The target is a DUF3168 domain-containing protein from Mesorhizobium.

Target sequence: MTLSSEFQQRLRDIDPPLFRLVAGAAAWASLNGEPKTTPAAFVLVEEEHSGENERMTGNVLQRTEADVAVIIVTRNVSDATGGAAADDIEILKEAVRGALIGFEPTSVNNADVVEHISSNLLKAKNGHVWQRELFGAGYYLVEKS

Starting antibody Fv, with each chain numbered sequentially: VH: QVQLQESGPGLVKPSETLSLTCTVSGFPKPNPSDHWVRQAPGKGLEWLGVIIPRGRTFYNTPFTSRLTISVDTSKNQFSLKLSSVTAADTAVYYCARAETGGKVHWGQGTLVTVSS VL: EIVLTQSPDFQSVTPKEKVTITCRASQSIDDYLHWYQQKPDQSPKLLIKHANQLVSGIPSRFSGSGSGTDFTLTINSLEAEDAATYYCQQKYDYISTFGQGTKLEIK

A model of the two together, with the target as the first chain:
């Protein structure tokens, strides 16, 4: 189980299920235009940053922080009329945040709870809204002795 | 740990309104969905409806005209009202809370008998 | 409405044997099919979520398979405490439904 697949499972466990498609980087990379089913969520580990080795002697131990994006894609009949479409994206954002904020990944070593970092609109066109929800996941990389 | 307890009258007269409350205790996760399920004596489980965040409700088709599910977030409670009951509504009523992460908590169930 | 049809309605089985219960949906529900166990006078207990994902604390003799319309719950080596009624549930639609149940008794 990877960090990405663990995030995906959290999203699939949302009740009631709001996303018709929950997928990772492979599906994202092969996407041509809009996804065929919406609402969709794509989980991408965008970056990983490791700090200095925390041990003076012995096996290497590094604190690592991952930036994990959830790209929400949903159908929006019109941005100009706003109401129901805006509510739909806000419902999806709340559901993703409720599923992910505070959960402790088990796919990585000594993980901290997941935190929300930022949210931004990627694009709104062709009747679709693409929202990026960015989360932080901290854990440790360890040298095997 | 999260616990659910149903409460309300065990006996309801025909044509009246069945009213139940589910009280949630412990440390519940945010953004739950709250369900009602019933089971007539000797019969299977029947899903009644759900209330989700922001107060949206979805009811099983036979109950759309009679069923109301509501939530009181200040008391950590959610409620069922079923109007115009008949003997066919005699059942054990369960409340259930679905949390993020896929965990579902069930109450112990309460028998409601509809009888003159 | 999504109708779930379980088979069989009732099964009497010998301990240590393999038991198979099926659930068929009236339309595709992907893998949004969950399995519950209910013992007499108890609340339902979730065994398997999303067709094949064993819930934490549930014995490994339980497994699930399927996707789309045809789903199976398997008990690999039946134990006496597994005597119960088993229900499938779909949560594909906002309006959820249960199968009619399969009662499992020990010979």
């Amino acid at each position: 189980m990877t960090l990405s697949s663990e995030f995906q499972q959290r999203l699939r466990d949302i009740d009631p299920p709001l996303f018709r498609l929950v997928a990772g980087a492979a599906a994202w990379a092969s996407l041509n235009g809009e996804p065929k089913t919406t609402p969709a969520a794509f989980v991408l580990v965008e970056e990983e940053h490791s700090g200095e080795n925390e041990r003076m002697t012995g096996n290497v131990l590094q604190r690592t922080e991952a930036d994990v994006a959830v790209i929400i894609v949903t159908r929006n009949v019109s941005d100009a009329t706003g109401g129901a479409a805006a509510d739909d994206i806000e419902i999806l954002k709340e559901a993703v945040r409720g599923a992910l904020i505070g959960f402790e990944p088990t796919s990585v070593n000594n993980a901290d709870v997941v935190e929300h970092i930022s949210s931004n609109l990627l694009k709104a066109k062709n009747g679709h809204v693409w929202q990026r929800e960015l989360f932080g996941a901290g854990y440790y990389l360890v040298e095997k002795s | 740990q999260v616990q659910l307890q149903e409460s309300g009258p065990g006996l309801v007269k025909p044509s009246e309104t069945l009213s139940l409350t589910c009280t949630v205790s412990g440390f519940p996760k945010p953004n739950p969905s709250d369900h009602w399920v019933r089971q007539a004596p000797g019969k299977g489980l029947e899903w009644l409806g759900v209330i989700i965040p922001r107060g949206r409700t979805f009811y099983n088709t036979p109950f759309t005209s009679r069923l109301t599910i509501s939530v009181d977030t200040s008391k950590n409670q959610f409620s069922l009202k079923l109007s115009s009951v008949t003997a066919a509504d005699t059942a054990v009523y369960y409340c259930a809370r679905a949390e993020t992460g896929g965990k579902v908590h069930w109450g112990q169930g309460t028998l409601v008998t509809v009888s003159s | 409405e999504i109708v779930l049809t379980q088979s069989p309605d009732f099964q009497s089985v010998t301990p240590k044997e393999k038991v198979t219960i099926t659930c068929r949906a009236s339309q595709s529900i992907d893998d949004y099919l969950h399995w519950y166990q209910q013992k007499p006078d108890q609340s339902p207990k979730l065994l398997i979520k999303h067709a094949n994902q064993l819930v934490s604390g549930i014995p490994s003799r339980f497994s699930g398979s399927g996707s789309g319309t045809d789903f199976t719950l398997t008990i690999n080596s039946l134990e006496a405490e597994d005597a119960a009624t088993y229900y499938c549930q779909q949560k594909y639609d906002y309006i959820s439904t249960f199968g009619q149940g399969t009662k499992l008794e020990i010979k």

Nothing here was measured at the bench; every structure and every effect on binding is a computed prediction.

## Heavy-chain R54F

Heavy-chain R54, in CDR-H2, formed a salt bridge with E94 on a target helix. The prediction for R54F: essentially no change in binding.

The phenylalanine lay against target I91 and E94. Elsewhere, light-chain Y32 lost its hydrogen bond to the backbone of target F19, and light-chain Y92 no longer rested on target R20. The new nonpolar contact may have roughly repaid these losses and that of the charge pair. The starting design was retained.

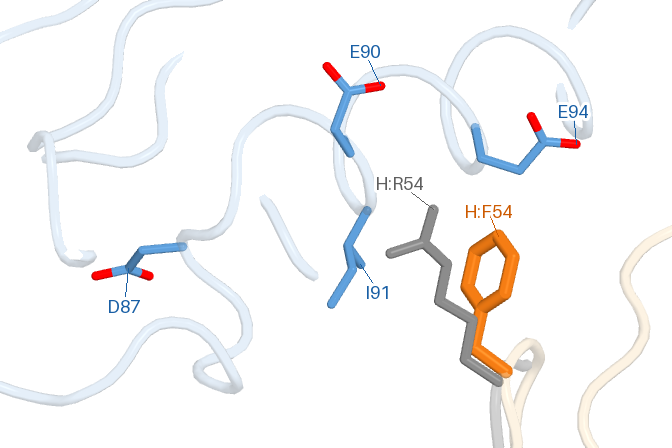
Heavy-chain R54F is shown with the old side chain in gray, the new one in orange, and target D87, E90, I91 and E94 in blue. These views use one predicted model apiece and draw its polar contacts as dashes; only those that persist from model to model count as bonds in the text.

## Heavy-chain T100N + G101S

In CDR-H3, heavy-chain T100 hydrogen-bonded to the backbone of target G98 and sat against G98 and A99, while heavy-chain G101 only grazed target R10 and D13. The T100N + G101S variant brought no clear predicted gain or loss.

The asparagine reproduced the threonine's contacts, and the serine stayed as peripheral as the glycine. One small polar side chain apparently stood in for another without adding anything. Neither change was carried forward.

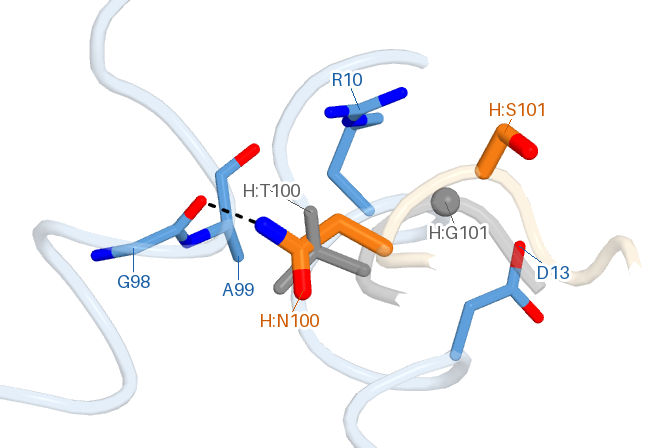
Heavy-chain T100N + G101S is shown beside target R10, D13, G98 and A99.

## Light-chain K49H

Light-chain K49, a framework residue, lay against target D13 and formed a salt bridge with it. With K49H applied, binding to the target was predicted to be maintained.

The shorter, mostly neutral histidine hardly reached target D13. Light-chain Y94 gained contact with target A86, while heavy-chain T100 eased off target G98 and light-chain Y32 lost its bond to the target F19 backbone. The salt bridge was probably worth little, as is common for charge pairs that water can reach. The change was not adopted.

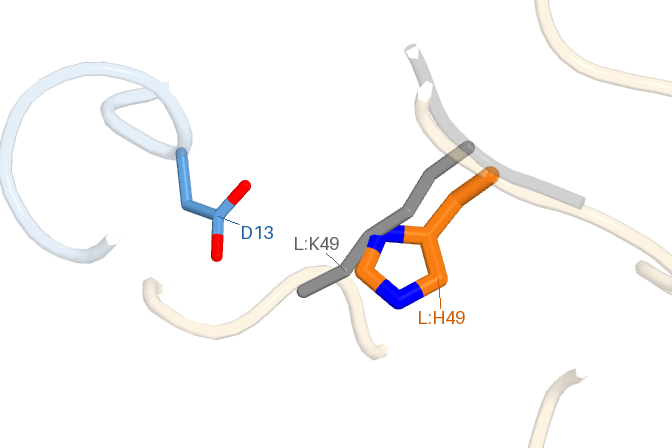
Light-chain K49H is shown beside target D13.

## Light-chain K91Q + Y92F

In CDR-L3, light-chain K91 formed a salt bridge with target D15, and light-chain Y92 leaned on target R20 while hydrogen-bonding to it through its own backbone. When K91Q + Y92F was made in this binder, predicted binding went down sharply.

The variant could not be placed reliably on the target, so its contacts were unknown. Glutamine cannot offset an aspartate's charge, which made the loss of the lysine the likelier cause, although the paired changes could not be separated. Both were discarded.

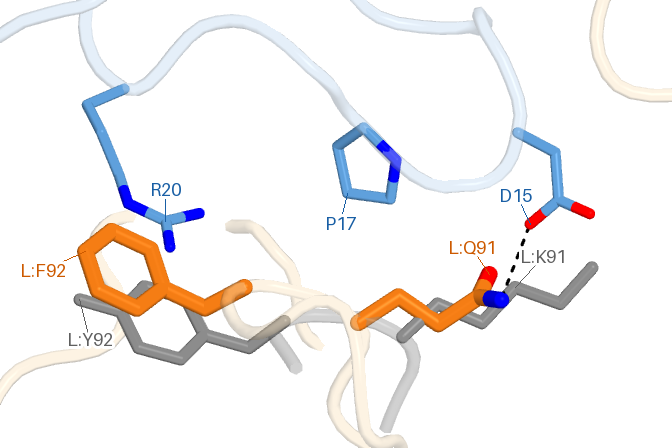
Light-chain K91Q + Y92F is shown with target D15, P17 and R20.

## Light-chain Y92T

This change removed the ring of light-chain Y92, the residue resting on target R20. For the Y92T variant, computed affinity stayed about level with that of the best design so far.

Threonine gave up the packing but kept the hydrogen bond to target R20, which came from the binder's main chain and needed no particular side chain. The ring therefore seemed dispensable. With nothing gained, the tyrosine stayed.

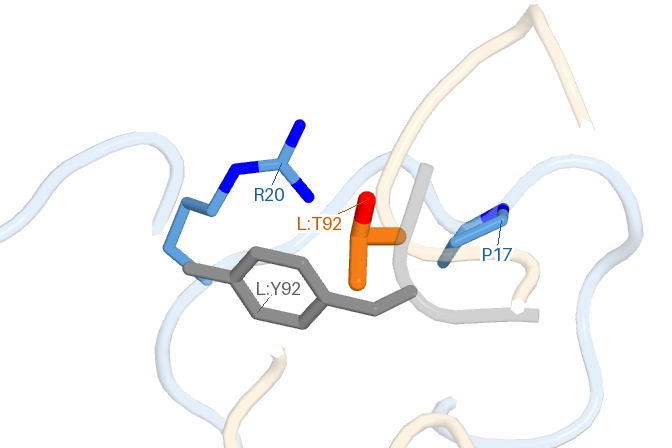
Light-chain Y92T is shown with target P17 and R20.

## Heavy-chain S33R + light-chain K91R

Both original residues engaged target D15. Heavy-chain S33, in CDR-H1, nestled against it and hydrogen-bonded to its side chain and backbone, while light-chain K91 supplied the opposite charge. In the S33R + K91R variant, the modelled interaction with the target was weakened.

No dependable binding arrangement emerged. Extra positive charge near an aspartate might look attractive, but two bulky arginines probably crowded a site that had fitted a serine and a lysine. The pair was rejected.

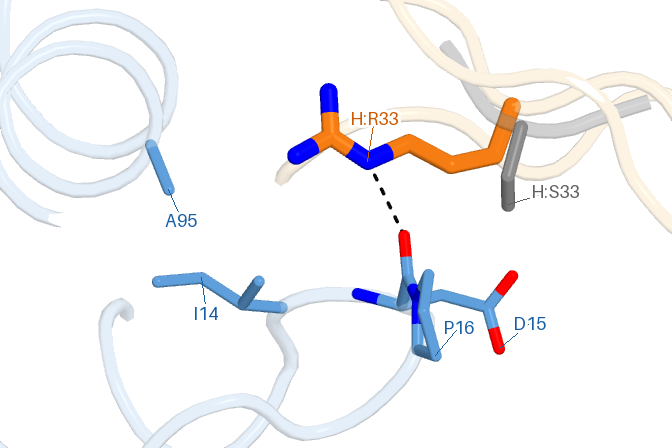
Heavy-chain S33R is shown with target I14, D15, P16 and A95.

## Heavy-chain A98V

Heavy-chain A98, in CDR-H3, also touched target D15. The prediction for A98V: a better binder.

The valine met the same target residue, and the only other difference was that heavy-chain T100 drew back from target G98. The contacts did not explain the gain, though two extra methyl groups may have filled space beside the aspartate more snugly. This variant became the best design so far.

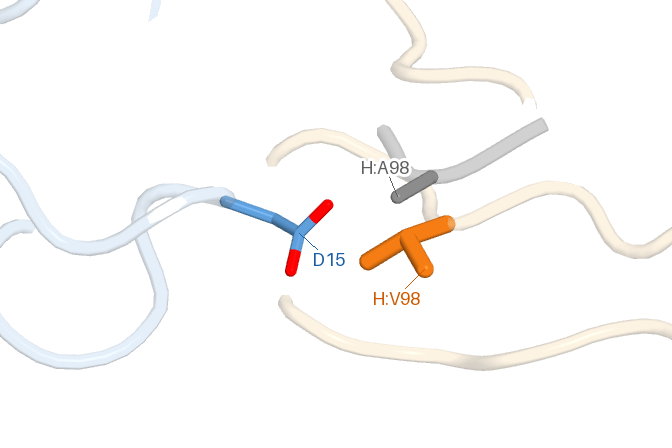
Heavy-chain A98V is shown beside target D15.

## Heavy-chain F58Y

Heavy-chain F58, in CDR-H2, made only glancing contact with target P16 and G82. The F58Y variant came out with no real gain and no real loss in predicted binding.

The tyrosine still brushed target P16, and its added hydroxyl formed no hydrogen bond to the target. A polar group without a partner presumably had little to offer, and the phenylalanine was kept.

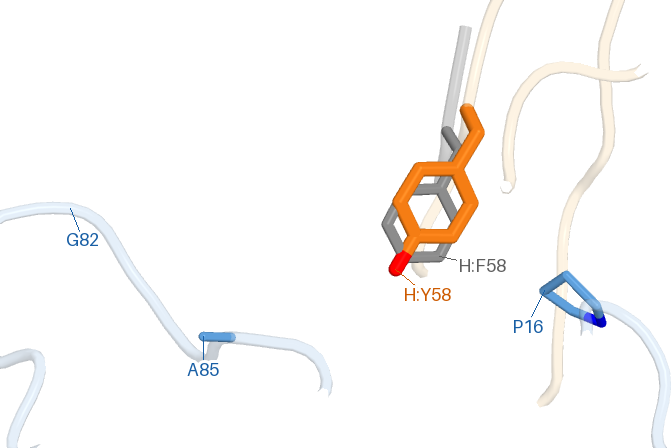
Heavy-chain F58Y is shown with target P16, G82 and A85.

## Heavy-chain T100P

In the best design so far, heavy-chain T100 only skimmed target R10 and G98. With T100P applied, binding to the target was predicted to be enhanced.

Proline made similarly light contact with target R10, G98 and A99, so direct interactions offered little explanation. Its ring restricts the backbone, and it may have held CDR-H3 in a shape suited to binding, which the more flexible asparagine tried earlier would not have done. T100P was carried forward alongside heavy-chain A98V.

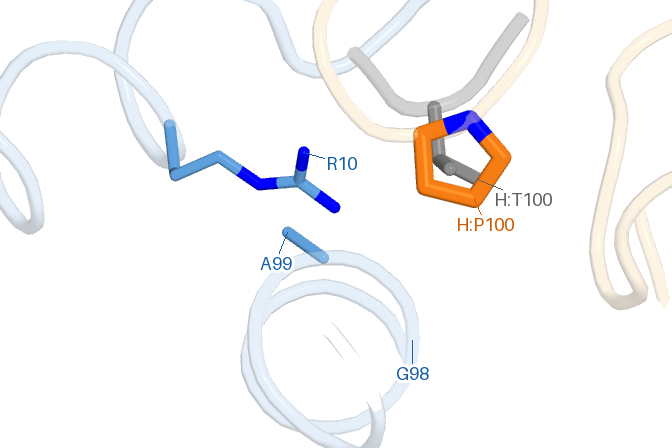
Heavy-chain T100P is shown with target R10, G98 and A99.

## Light-chain D31Q + K91M

Light-chain D31, in CDR-L1, formed a salt bridge with target R12, as light-chain K91 did with target D15. When D31Q + K91M neutralized both binder residues, predicted binding went down steeply.

The modelled complex was too uncertain for new contacts to be read. Methionine approximates lysine's shape without its charge, so the result again suggested that target D15 needed a positive partner, though losing the bridge to target R12 may have contributed. Neither change was kept.

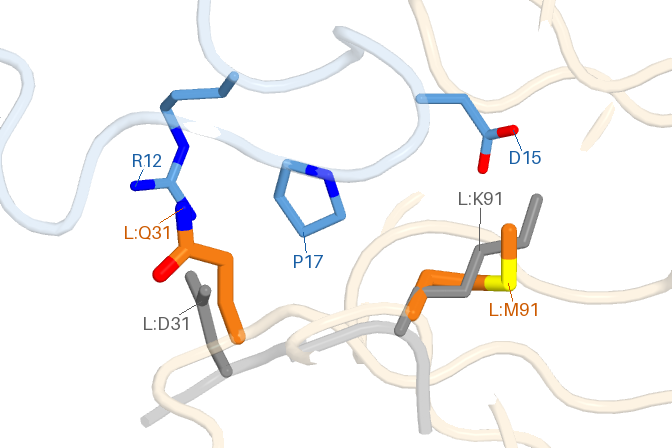
Light-chain D31Q + K91M is laid onto the earlier design's pose, with target R12, D15 and P17.

## Heavy-chain R56W

Heavy-chain R56, in CDR-H2, rested on target A85 and had no salt bridge to the target. For the R56W variant, computed affinity rose relative to the best design so far.

The tryptophan spread across E90, I91 and E94 on the target helix. Heavy-chain V50 and F58 also closed onto target P16 and A86, respectively, and heavy-chain S33 recovered its hydrogen bond to the target D15 backbone. The broad indole ring probably suited the surface formed by the isoleucine and the carbon stems of the glutamates. R56W joined the retained changes.

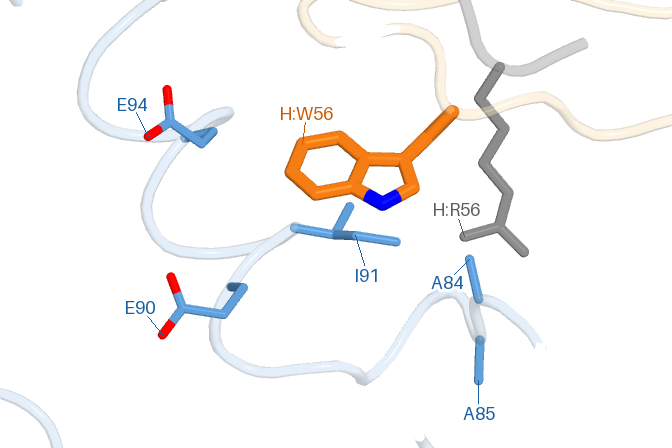
Heavy-chain R56W is shown with target A84, A85, E90, I91 and E94.

## Heavy-chain R54D

Near the new tryptophan, heavy-chain R54 lay along target E94 and paired with its charge. In the R54D variant, the predicted interaction with the target was weakened.

The aspartate scarcely reached target I91. Heavy-chain W56 exchanged its contact with target E94 for one with A85, and heavy-chain V50 and F58 let go of target P16 and A86, although light-chain Y32 regained its bond to the target F19 backbone.

Phenylalanine had been tolerated here in the starting design, so the missing salt bridge was probably not the whole cause. Aspartate offered little packing in return and likely repelled the target's nearby glutamates. The arginine stayed.

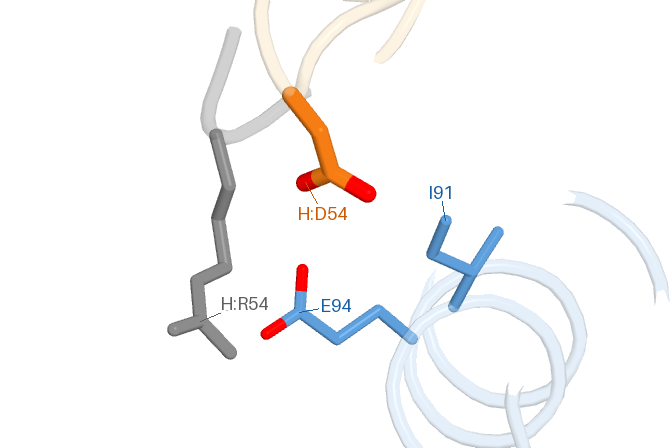
Heavy-chain R54D is shown with target I91 and E94.

## Heavy-chain S33D + light-chain Y92F

Heavy-chain S33 hydrogen-bonded to the backbone and side chain of target D15, and light-chain Y92 engaged target R20. The prediction for S33D + Y92F: a far worse binder.

The variant found no convincing position on the target. The likeliest reason was that S33D put a negative charge beside target D15 in place of a hydrogen-bond donor. Y92F was never tried alone, but the tolerance of threonine at that position made it the weaker suspect. Both changes were dropped.

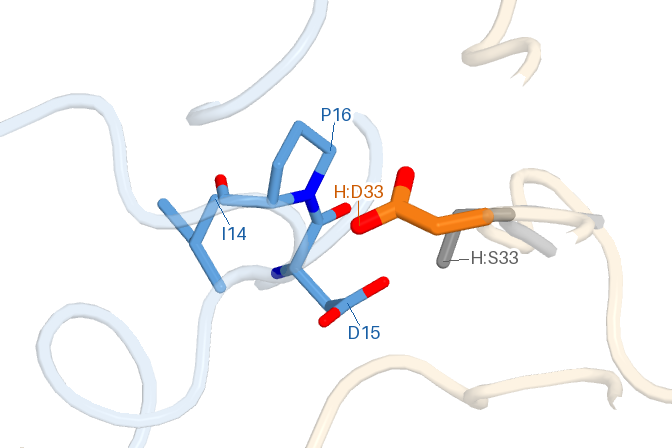
Heavy-chain S33D is laid onto the earlier design's pose, with target I14, D15 and P16.

## Light-chain K91R

By this point, light-chain K91 touched target P17 as well as bridging to D15. The K91R variant, which conserved the charge, was predicted to bind the target worse and was dropped.

The arginine kept both contacts, but heavy-chain S33 lost its bond to the target D15 backbone and heavy-chain V50 parted from target P16. The larger guanidinium group may have nudged this target loop away from the heavy chain. Alongside the glutamine and methionine variants, this suggested that both size and charge mattered here.

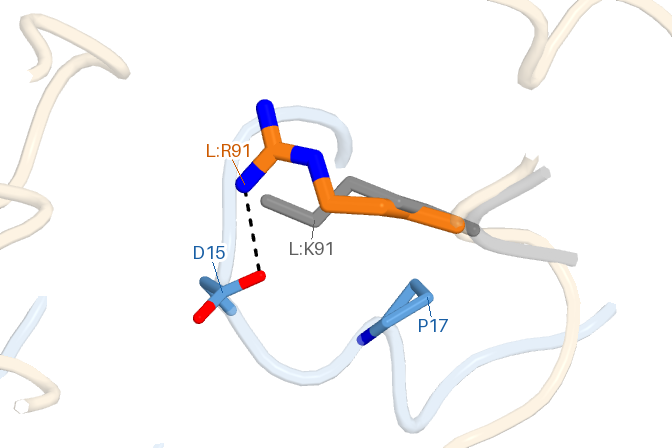
Light-chain K91R is shown with target D15 and P17.

## Light-chain D31Y + Y32E

In CDR-L1, light-chain D31 held the salt bridge to target R12, while light-chain Y32 lay at the fringe of target R12 and F19. With D31Y + Y32E applied, modelled binding to the target was enhanced.

The two positions traded roles: light-chain E32 took over the salt bridge, and light-chain Y31 only grazed target R12. Heavy-chain F58 also gained contact with target L18. A longer acidic side chain, one position along, may have met the arginine at a better angle, but neither change was tested alone. They were carried forward together.

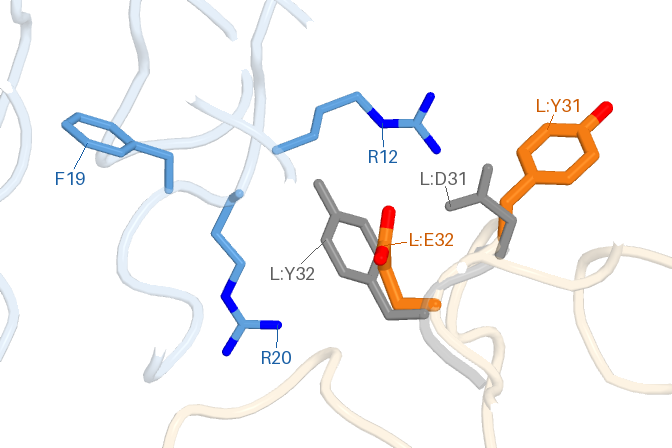
Light-chain D31Y + Y32E is shown with target R12, F19 and R20.

## The final design and what the target favors

The best design overall carried heavy-chain R56W + A98V + T100P and light-chain D31Y + Y32E. It was predicted to bind far better than the starting design, and its interface was modelled with confidence.

Final sequence: VH: QVQLQESGPGLVKPSETLSLTCTVSGFPKPNPSDHWVRQAPGKGLEWLGVIIPRGWTFYNTPFTSRLTISVDTSKNQFSLKLSSVTAADTAVYYCARVEPGGKVHWGQGTLVTVSS VL: EIVLTQSPDFQSVTPKEKVTITCRASQSIDYELHWYQQKPDQSPKLLIKHANQLVSGIPSRFSGSGSGTDFTLTINSLEAEDAATYYCQQKYDYISTFGQGTKLEIK

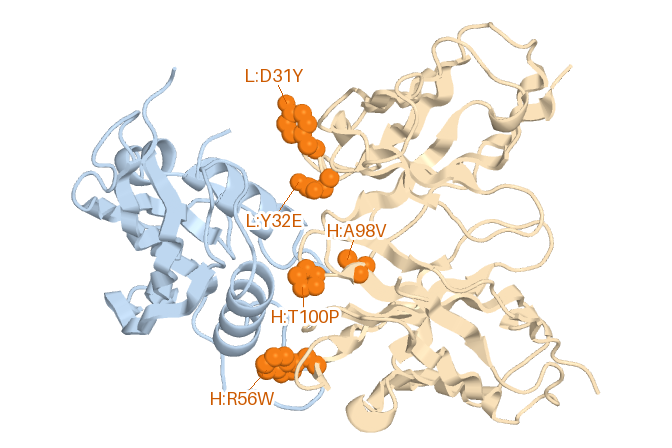
The final complex is shown with the target in pale blue, the binder in pale orange and the side chains that differ from the start as orange spheres.

Above all, the predictions favored a closely fitted site around target D15: a small hydrogen-bonding serine at heavy-chain 33, a histidine at heavy-chain 35, valine over alanine at heavy-chain 98, and lysine at light-chain 91. Beside that site, heavy-chain V50, I52 and F58 and light-chain Y94 supplied nonpolar surface for target P16.

On the target helix bearing E90, I91 and E94, they favored a broad aromatic side chain at heavy-chain 56, with a residue at heavy-chain 54 able either to pair with the charge or to pack. Proline was preferred at heavy-chain 100, perhaps for loop shape. Target R12 was best served by an acid at light-chain 32, accompanied by tyrosine at light-chain 31. Light-chain 49 and 92 and heavy-chain 58 each accepted a substitution without benefit.

The predictions argued against an acid at heavy-chain 54 and, most strongly, against disturbing the partners of target D15. Every variant that replaced heavy-chain S33 or light-chain K91 was predicted to bind worse, even when the positive charge was conserved.